Researcher: How does the starting nanobody sit on its target, an excisionase from Pseudomonadota?

Target: MRDIAVQIQWVLIPVFSTLTGYTEKAVRRKIEDGIWIQGKHYQKAPDGHITMNMQGYYKWVEGDKAAA

Starting design: QVQLVESGGGLVQPGGSLRLSCAASGFTDPIVAMGWYRQAPGKQRELVARFFSSGTRPYADSVKGRFTISGDNAKNTVYLQMNSLKPEDTAVYYCNAVVLVNYVDVTVDQYWGQGTQVTVSS

This is the structural model for those sequences.
């Protein structure tokens, strides 16, 4: 919503892929390579589902030091 | 009903500038992101710039510093200012919108414009 800020906080990988333009494979690769960190950029549930943290992603895009 | 209409493409010399516009109309679900993709002949479509409702605006590495995405909330419109254009930027540019269709399980749909040709040639 451009006049109303609609914020999505936690999304499954298919939705994250649509939002960011990364393929699902690329998303999983960044997790495997340690580029994205559990508790910061995603959370893994006990049943194995991965939920991506959209705020963590935004900070990663902006850089922690550059995002001031 | 739902439409994304691109404009502003054309032929330009290297080093020139173009401004693409994309106007969204007919949406009943909230738009959570808009953006620009491009596709050159024989290549896969690639994300050029995304505009999130949060204000975050990621760019492809190949266009950082040259392209700027912006939005006009009053007009449901996003723009791509393209400066210092290179022949490698030649492609069809597509507007994309992502809408939220289920708040509980967070599902989205996306919509595409018909595309506008950008050609950078002497």
């Amino acid at each position: 919503m451009r006049d109303i800020a609609v914020q999505i906080q936690w999304v499954l990988i298919p939705v994250f892929s649509t939002l960011t333009g990364y393929t699902e494979k690329a998303v999983r690769r960044k997790i495997e390579d340690g580029i994205w960190i559990q508790g910061k950029h995603y959370q893994k549930a006990p049943d194995g589902h991965i939920t991506m943290n959209m705020q963590g992603y935004y900070k990663w895009v902006e850089g922690d030091k550059a995002a001031a | 009903q739902v439409q994304l209409v691109e404009s502003g493409g054309g032929l330009v010399q290297p080093g020139g500038s173009l401004r693409l516009s994309c106007a969204a109309s007919g949406f009943t679900d909230p738009i959570v992101a808009m953006g620009w993709y491009r596709q050159a002949p024989g290549k896969q479509r690639e994300l050029v710039a995304r505009f999130f409702s949060s204000g975050t605006r990621p760019y492809a590495d190949s266009v950082k510093g040259r392209f700027t995405i912006s939005g006009d909330n009053a007009k449901n419109t996003v723009y791509l200012q393209m400066n210092s254009l290179k022949p490698e930027d030649t492609a069809v540019y597509y507007c994309n919108a992502v809408v939220l269709v289920n708040y509980v399980d967070v599902t989205v749909d996306q919509y595409w414009g018909q595309g506008t040709q950008v050609t950078v040639s002497s």

Modeller: Numbering each chain sequentially, binder CDR2 lies against target L19 and the helix bearing Y58, with binder R50 hydrogen-bonding to the target backbone at T18 and L19. CDR1 touches target V6, and CDR3 covers target I8, V15 and T18. All structures and binding changes here are computed, not measured. Each variant is compared with the parent, the best design so far.

Researcher: Binder F52 packs against target L19, T20, Y57 and Y58. Is F52L harmful or helpful?

Modeller: Harmful, the prediction says. Leucine keeps only L19 and Y58, probably filling this hydrophobic patch less fully than the ring.

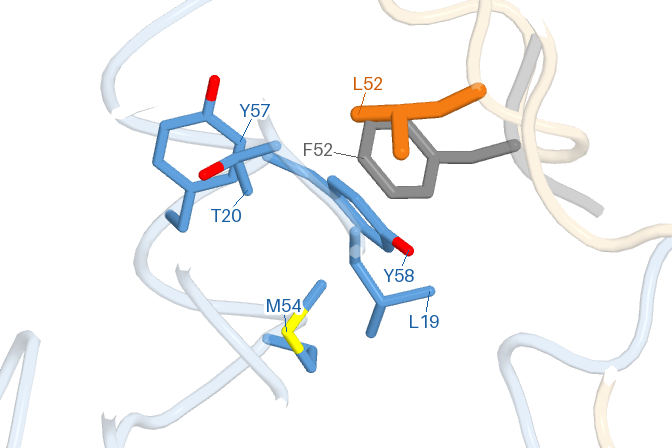
F52L near target L19, Y57 and Y58, with the old side chain gray, the new one orange and target residues blue. Dashes in these pictures mark polar contacts in a single prediction; some don't hold up in repeat predictions, and the text doesn't count them.

Researcher: Binder V106 rests on target I8. V106D: keep or toss?

Modeller: Toss; predicted binding worsens. Aspartate only grazes target I8, W10, V11 and V15, greasy neighbours that likely suit a charge poorly.

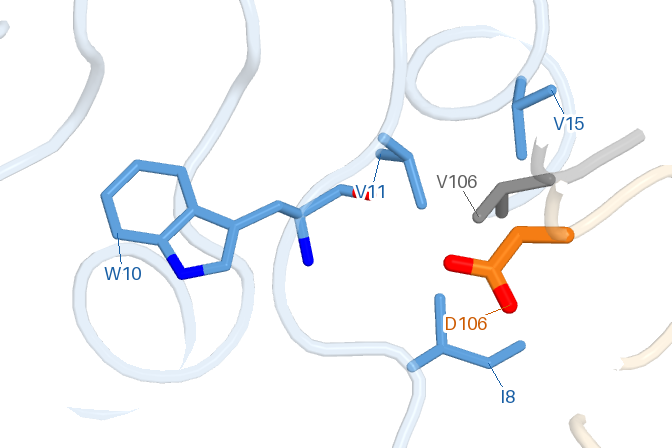
V106D beside target I8, W10, V11 and V15.

Researcher: Binder L100 also touches target I8. Does L100P improve binding?

Modeller: No, it is predicted to be roughly neutral, so the parent stays. Proline still reaches I8, which may suffice, although binder V32 and S53 lose target V6.

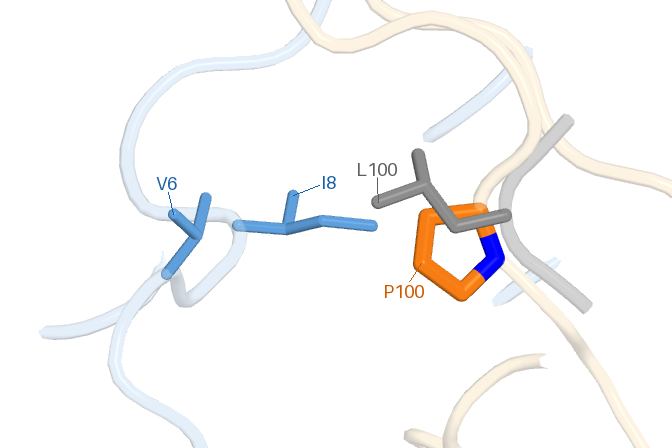
L100P with target V6 and I8.

Researcher: Binder V32 sits on target V6, and L100 on target I8. Does binding rise after V32I with L100I?

Modeller: Yes, predicted binding rises, and both edits carry forward. The pose shifts: I32 meets target L19, I100 holds I8, and binder L47 gains target G21. The hydrophobic fit may be better, but neither edit can be credited alone.

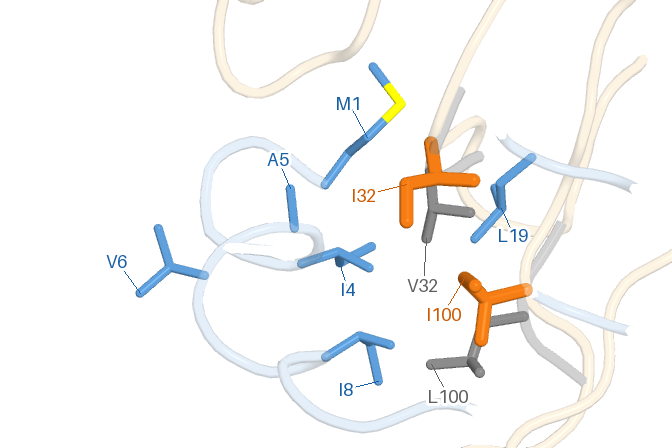
V32I and L100I among target V6, I8 and L19.

Researcher: Binder I31 has no steady contact, while V98 lies on target T18 and L19. Is I31S plus V98K harmful or helpful?

Modeller: Very harmful, by prediction, with no reliable placement on the target. Burying lysine's charge against L19 is a plausible cause, though I31S may contribute.

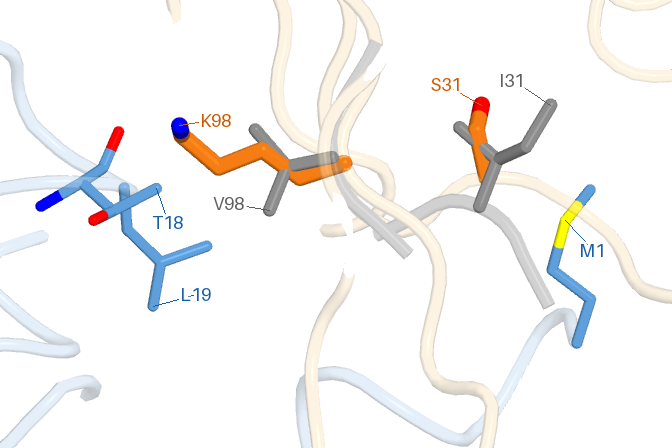
V98K and I31S laid onto the parent's pose, with target T18 and L19.

Researcher: Binder R50 bonds to the target backbone, and I100 and Y103 touch target I8. R50G, I100N and Y103L: keep or toss?

Modeller: Toss; predicted binding is far worse, and the pose is uncertain. Glycine cannot make arginine's side-chain hydrogen bonds, and asparagine is polar for the I8 patch. Either could matter.

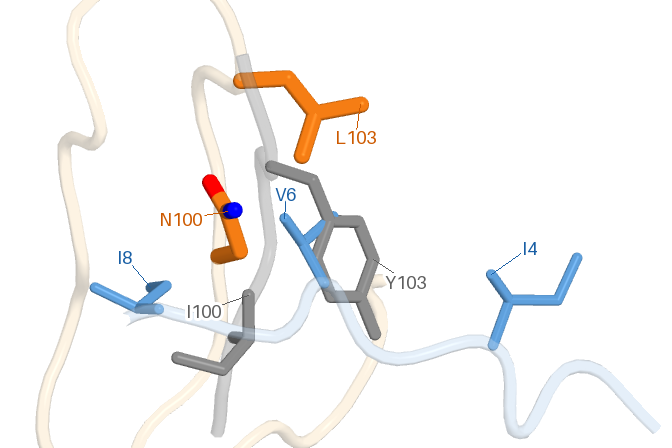
Y103L and I100N near target I4, V6 and I8.

Researcher: Binder P58 touches target V61, V106 touches I8 and V11, and V108 touches V15 and T18. Do P58K, V106F and V108N improve binding?

Modeller: No, they make expected binding much worse, leaving no dependable pose. Three compact nonpolar contacts become charged, bulky or polar at once, so the cause stays unresolved.

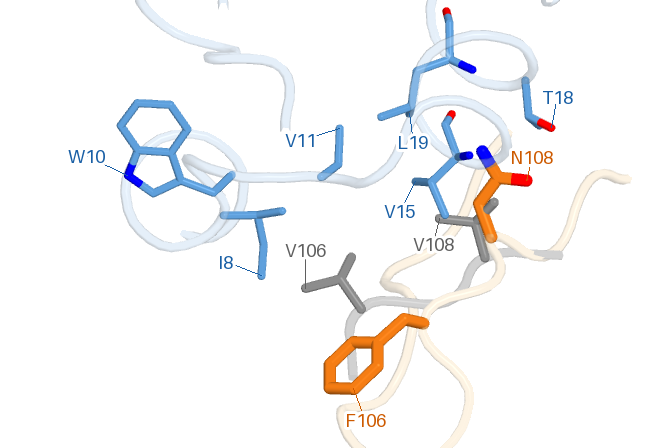
V106F and V108N laid onto the parent's pose, by target I8, V11, V15 and T18.

Researcher: Binder S54 lies against target Y58, and Y103 against target I8. Does binding rise after S54Y with Y103V?

Modeller: No, it falls in the prediction. Y54 adds target V6 to Y58, but V103 has no steady partner. Perhaps the added packing cannot repay losing I8.

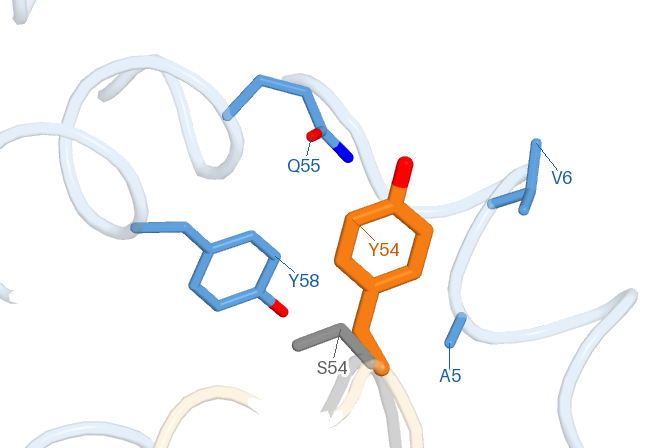
S54Y beside target V6 and Y58.

Researcher: Binder I32 touches target L19, S53 has no steady contact, and Y103 touches target I8. Are I32Y, S53M and Y103L harmful or helpful?

Modeller: Harmful, as modelled. Y32 keeps L19, adds I8 and hydrogen-bonds to target Y58, while M53 finds no partner and L103 merely brushes I8. New contacts evidently guarantee no gain.

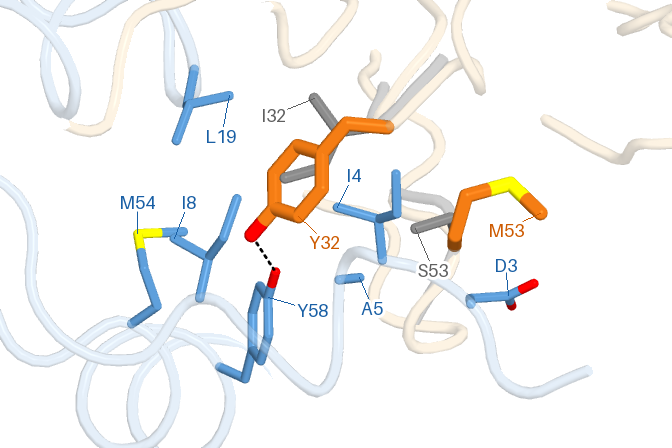
I32Y and S53M near target I8, L19 and Y58.

Researcher: Binder I31 lacks a steady partner, S54 touches target Y58, and T56 touches target Y58 and V61 while hydrogen-bonding to E62. I31V, S54N and T56I: keep or toss?

Modeller: Keep all three; predicted binding improves. N54 makes a backbone hydrogen bond to target D3 and packs against A5 and Y58. I56 trades its hydrogen bond for packing on E62, and V31 grazes target I4. Binder S53 also bonds to target A5's backbone, so CDR2 may now anchor the target's N-terminal stretch.

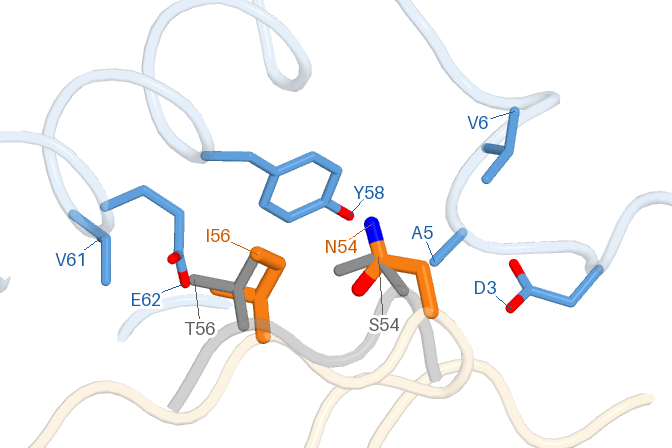
T56I and S54N with target D3, A5, Y58, V61 and E62.

Researcher: Binder F52 now contacts target L19, M54, Y57 and Y58, N54 holds D3, A5 and Y58, and Y103 touches I4 and I8. Do F52W, N54G and Y103D improve binding?

Modeller: No, predicted binding is far worse, with no trustworthy pose. Tryptophan might crowd the patch, glycine loosen the loop, or aspartate sit badly among isoleucines.

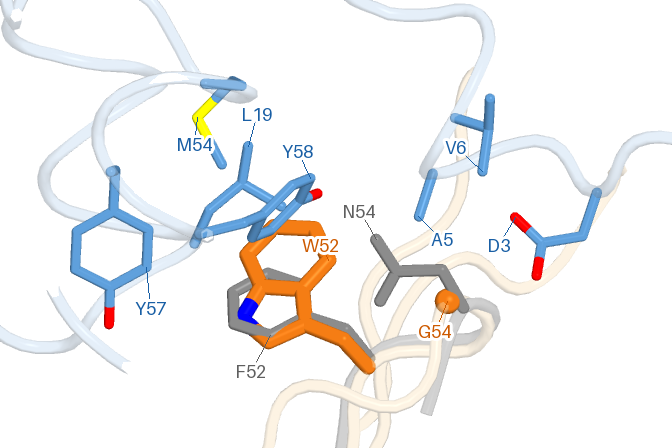
F52W and N54G laid onto the parent's pose, near target D3, L19, Y57 and Y58.

Researcher: Binder V98 rests on target T18 and L19. Does binding rise after V98W alone?

Modeller: No, computed binding falls steeply and no clear pose emerges. There is probably little room here, which would also fit the earlier lysine variant.

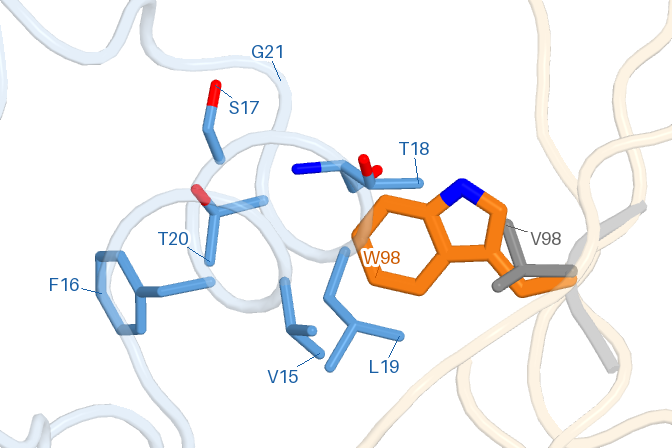
V98W laid onto the parent's pose, against target T18 and L19.

Researcher: Binder Y103 packs against target I4 and I8. Is Y103T harmful or helpful?

Modeller: Helpful, the prediction says, so it joins the parent. Threonine keeps I8, binder I100 regains I8, and binder S53 hydrogen-bonds to target D3. The loops may settle better, though size alone is a doubtful explanation, since variants containing valine or leucine here fared worse.

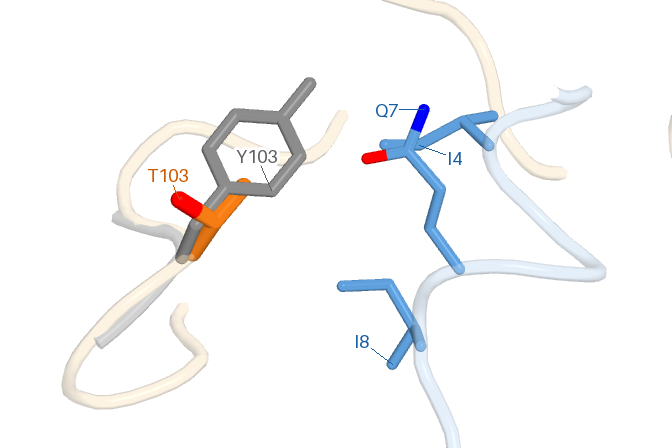
Y103T beside target I4 and I8.

Researcher: Binder V31 grazes target I4, N54 holds D3, A5 and Y58, and P58 touches V61. V31Y, N54R and P58W: keep or toss?

Modeller: Toss; predicted binding worsens greatly. W58 keeps V61 and R54 bonds to target Q55, but D3 and A5 slip from position 54. Y31 has no steady contact, and binder I32 loses target I4 and A5, suggesting a looser N-terminal hold.

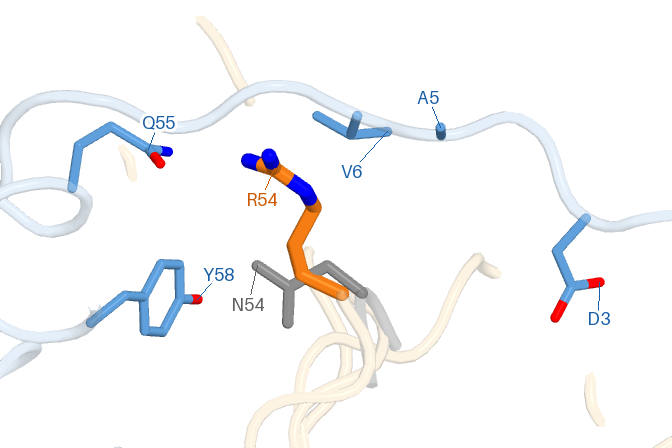
N54R among target D3, A5, Q55 and Y58.

Researcher: Given those same contacts at binder N54, does N54V alone improve binding?

Modeller: No, it makes modelled binding worse. Valine packs against target A5, V6 and Y58, but the D3 bond goes, as does binder S53's bond to A5. Because the D3 bond uses the binder's backbone, asparagine may act by supporting the loop's shape.

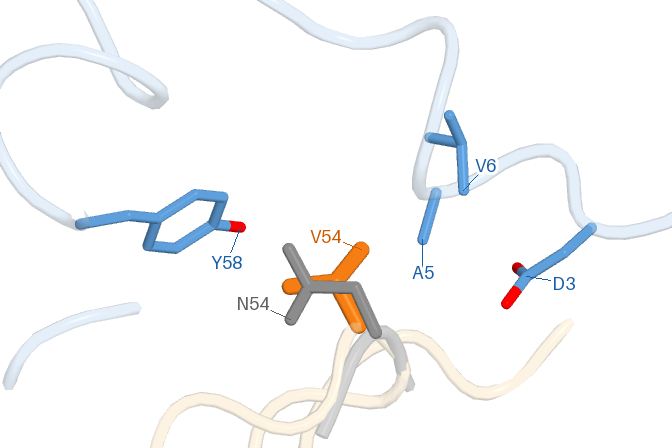
N54V with target D3, A5, V6 and Y58.

Researcher: Binder P30 packs on target I4, V31 grazes it, and V106 touches I8 and V11. Does binding rise after P30S, V31I and V106Y?

Modeller: No, it is predicted to fall sharply. S30 only skims I4, I31 has no steady partner, and Y106 keeps just I8. Binder S53 and N54 both lose target D3, so the disturbance seems to reach CDR2.

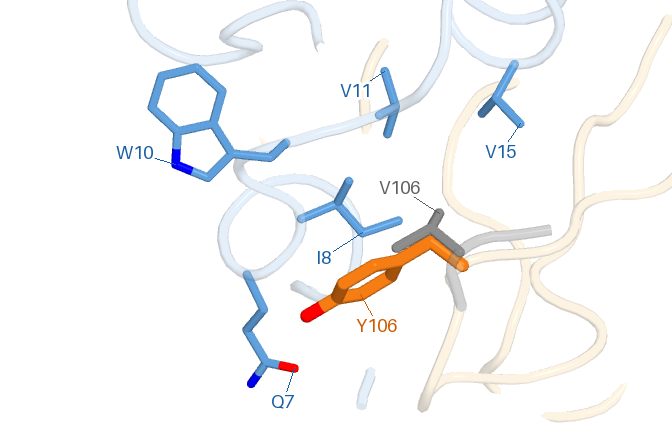
V106Y near target I8 and V11.

Researcher: Binder N54 holds target D3, A5 and Y58, and I100 touches I4 and I8. Is N54D plus I100L harmful or helpful?

Modeller: Very harmful, by prediction. L100 keeps both contacts, but D54 retains only Y58, and binder S53 loses its bonds to D3 and A5. Repulsion from target D3 is plausible, though the edits are not separated.

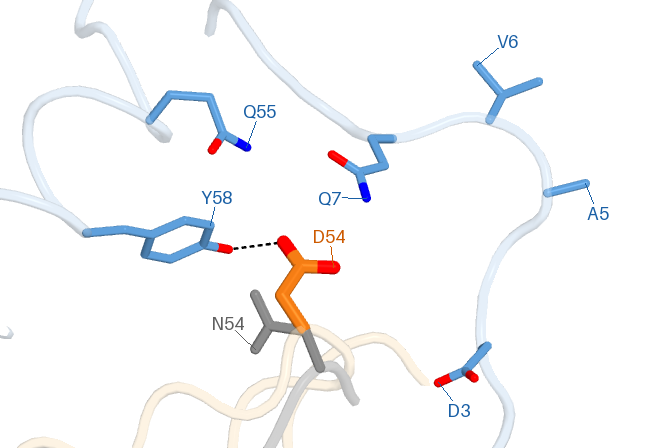
N54D near target D3, A5 and Y58.

Researcher: Which design comes out best?

Modeller: The one carrying I31V, V32I, S54N, T56I, L100I and Y103T. It has a confidently modelled interface and is predicted to bind far better than the start.

Final design: QVQLVESGGGLVQPGGSLRLSCAASGFTDPVIAMGWYRQAPGKQRELVARFFSNGIRPYADSVKGRFTISGDNAKNTVYLQMNSLKPEDTAVYYCNAVVIVNTVDVTVDQYWGQGTQVTVSS

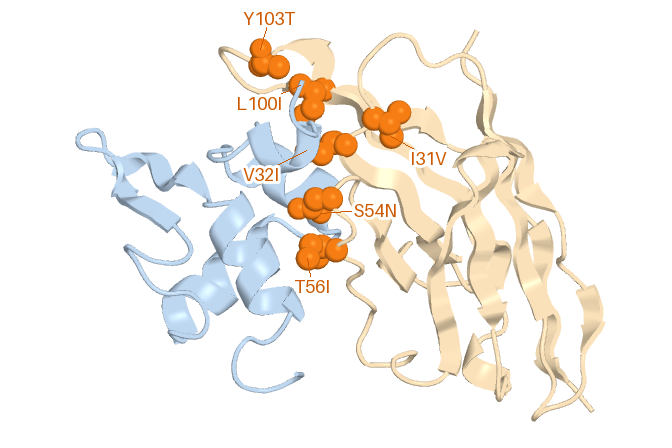
The final complex, with the target pale blue, the binder pale orange and changed side chains as orange spheres.

Researcher: What does this target want from a binder?

Modeller: The predictions favor phenylalanine over leucine at binder 52, against target L19, M54, Y57 and Y58, and a compact valine at 98, against T18 and L19. They favor asparagine at 54, with S53, holding target D3 and A5, and threonine over tyrosine at 103, beside target I8.

The best design also keeps R50's bonds to the target backbone and covers the hydrophobic surface with P30, I32, I56, P58, I100, V106 and V108, though support for most of these comes only from combined edits. The predictions argue against bulk at 98, a negative charge at 106, and trading CDR2's hydrogen bonds to the target's N-terminal stretch for extra packing.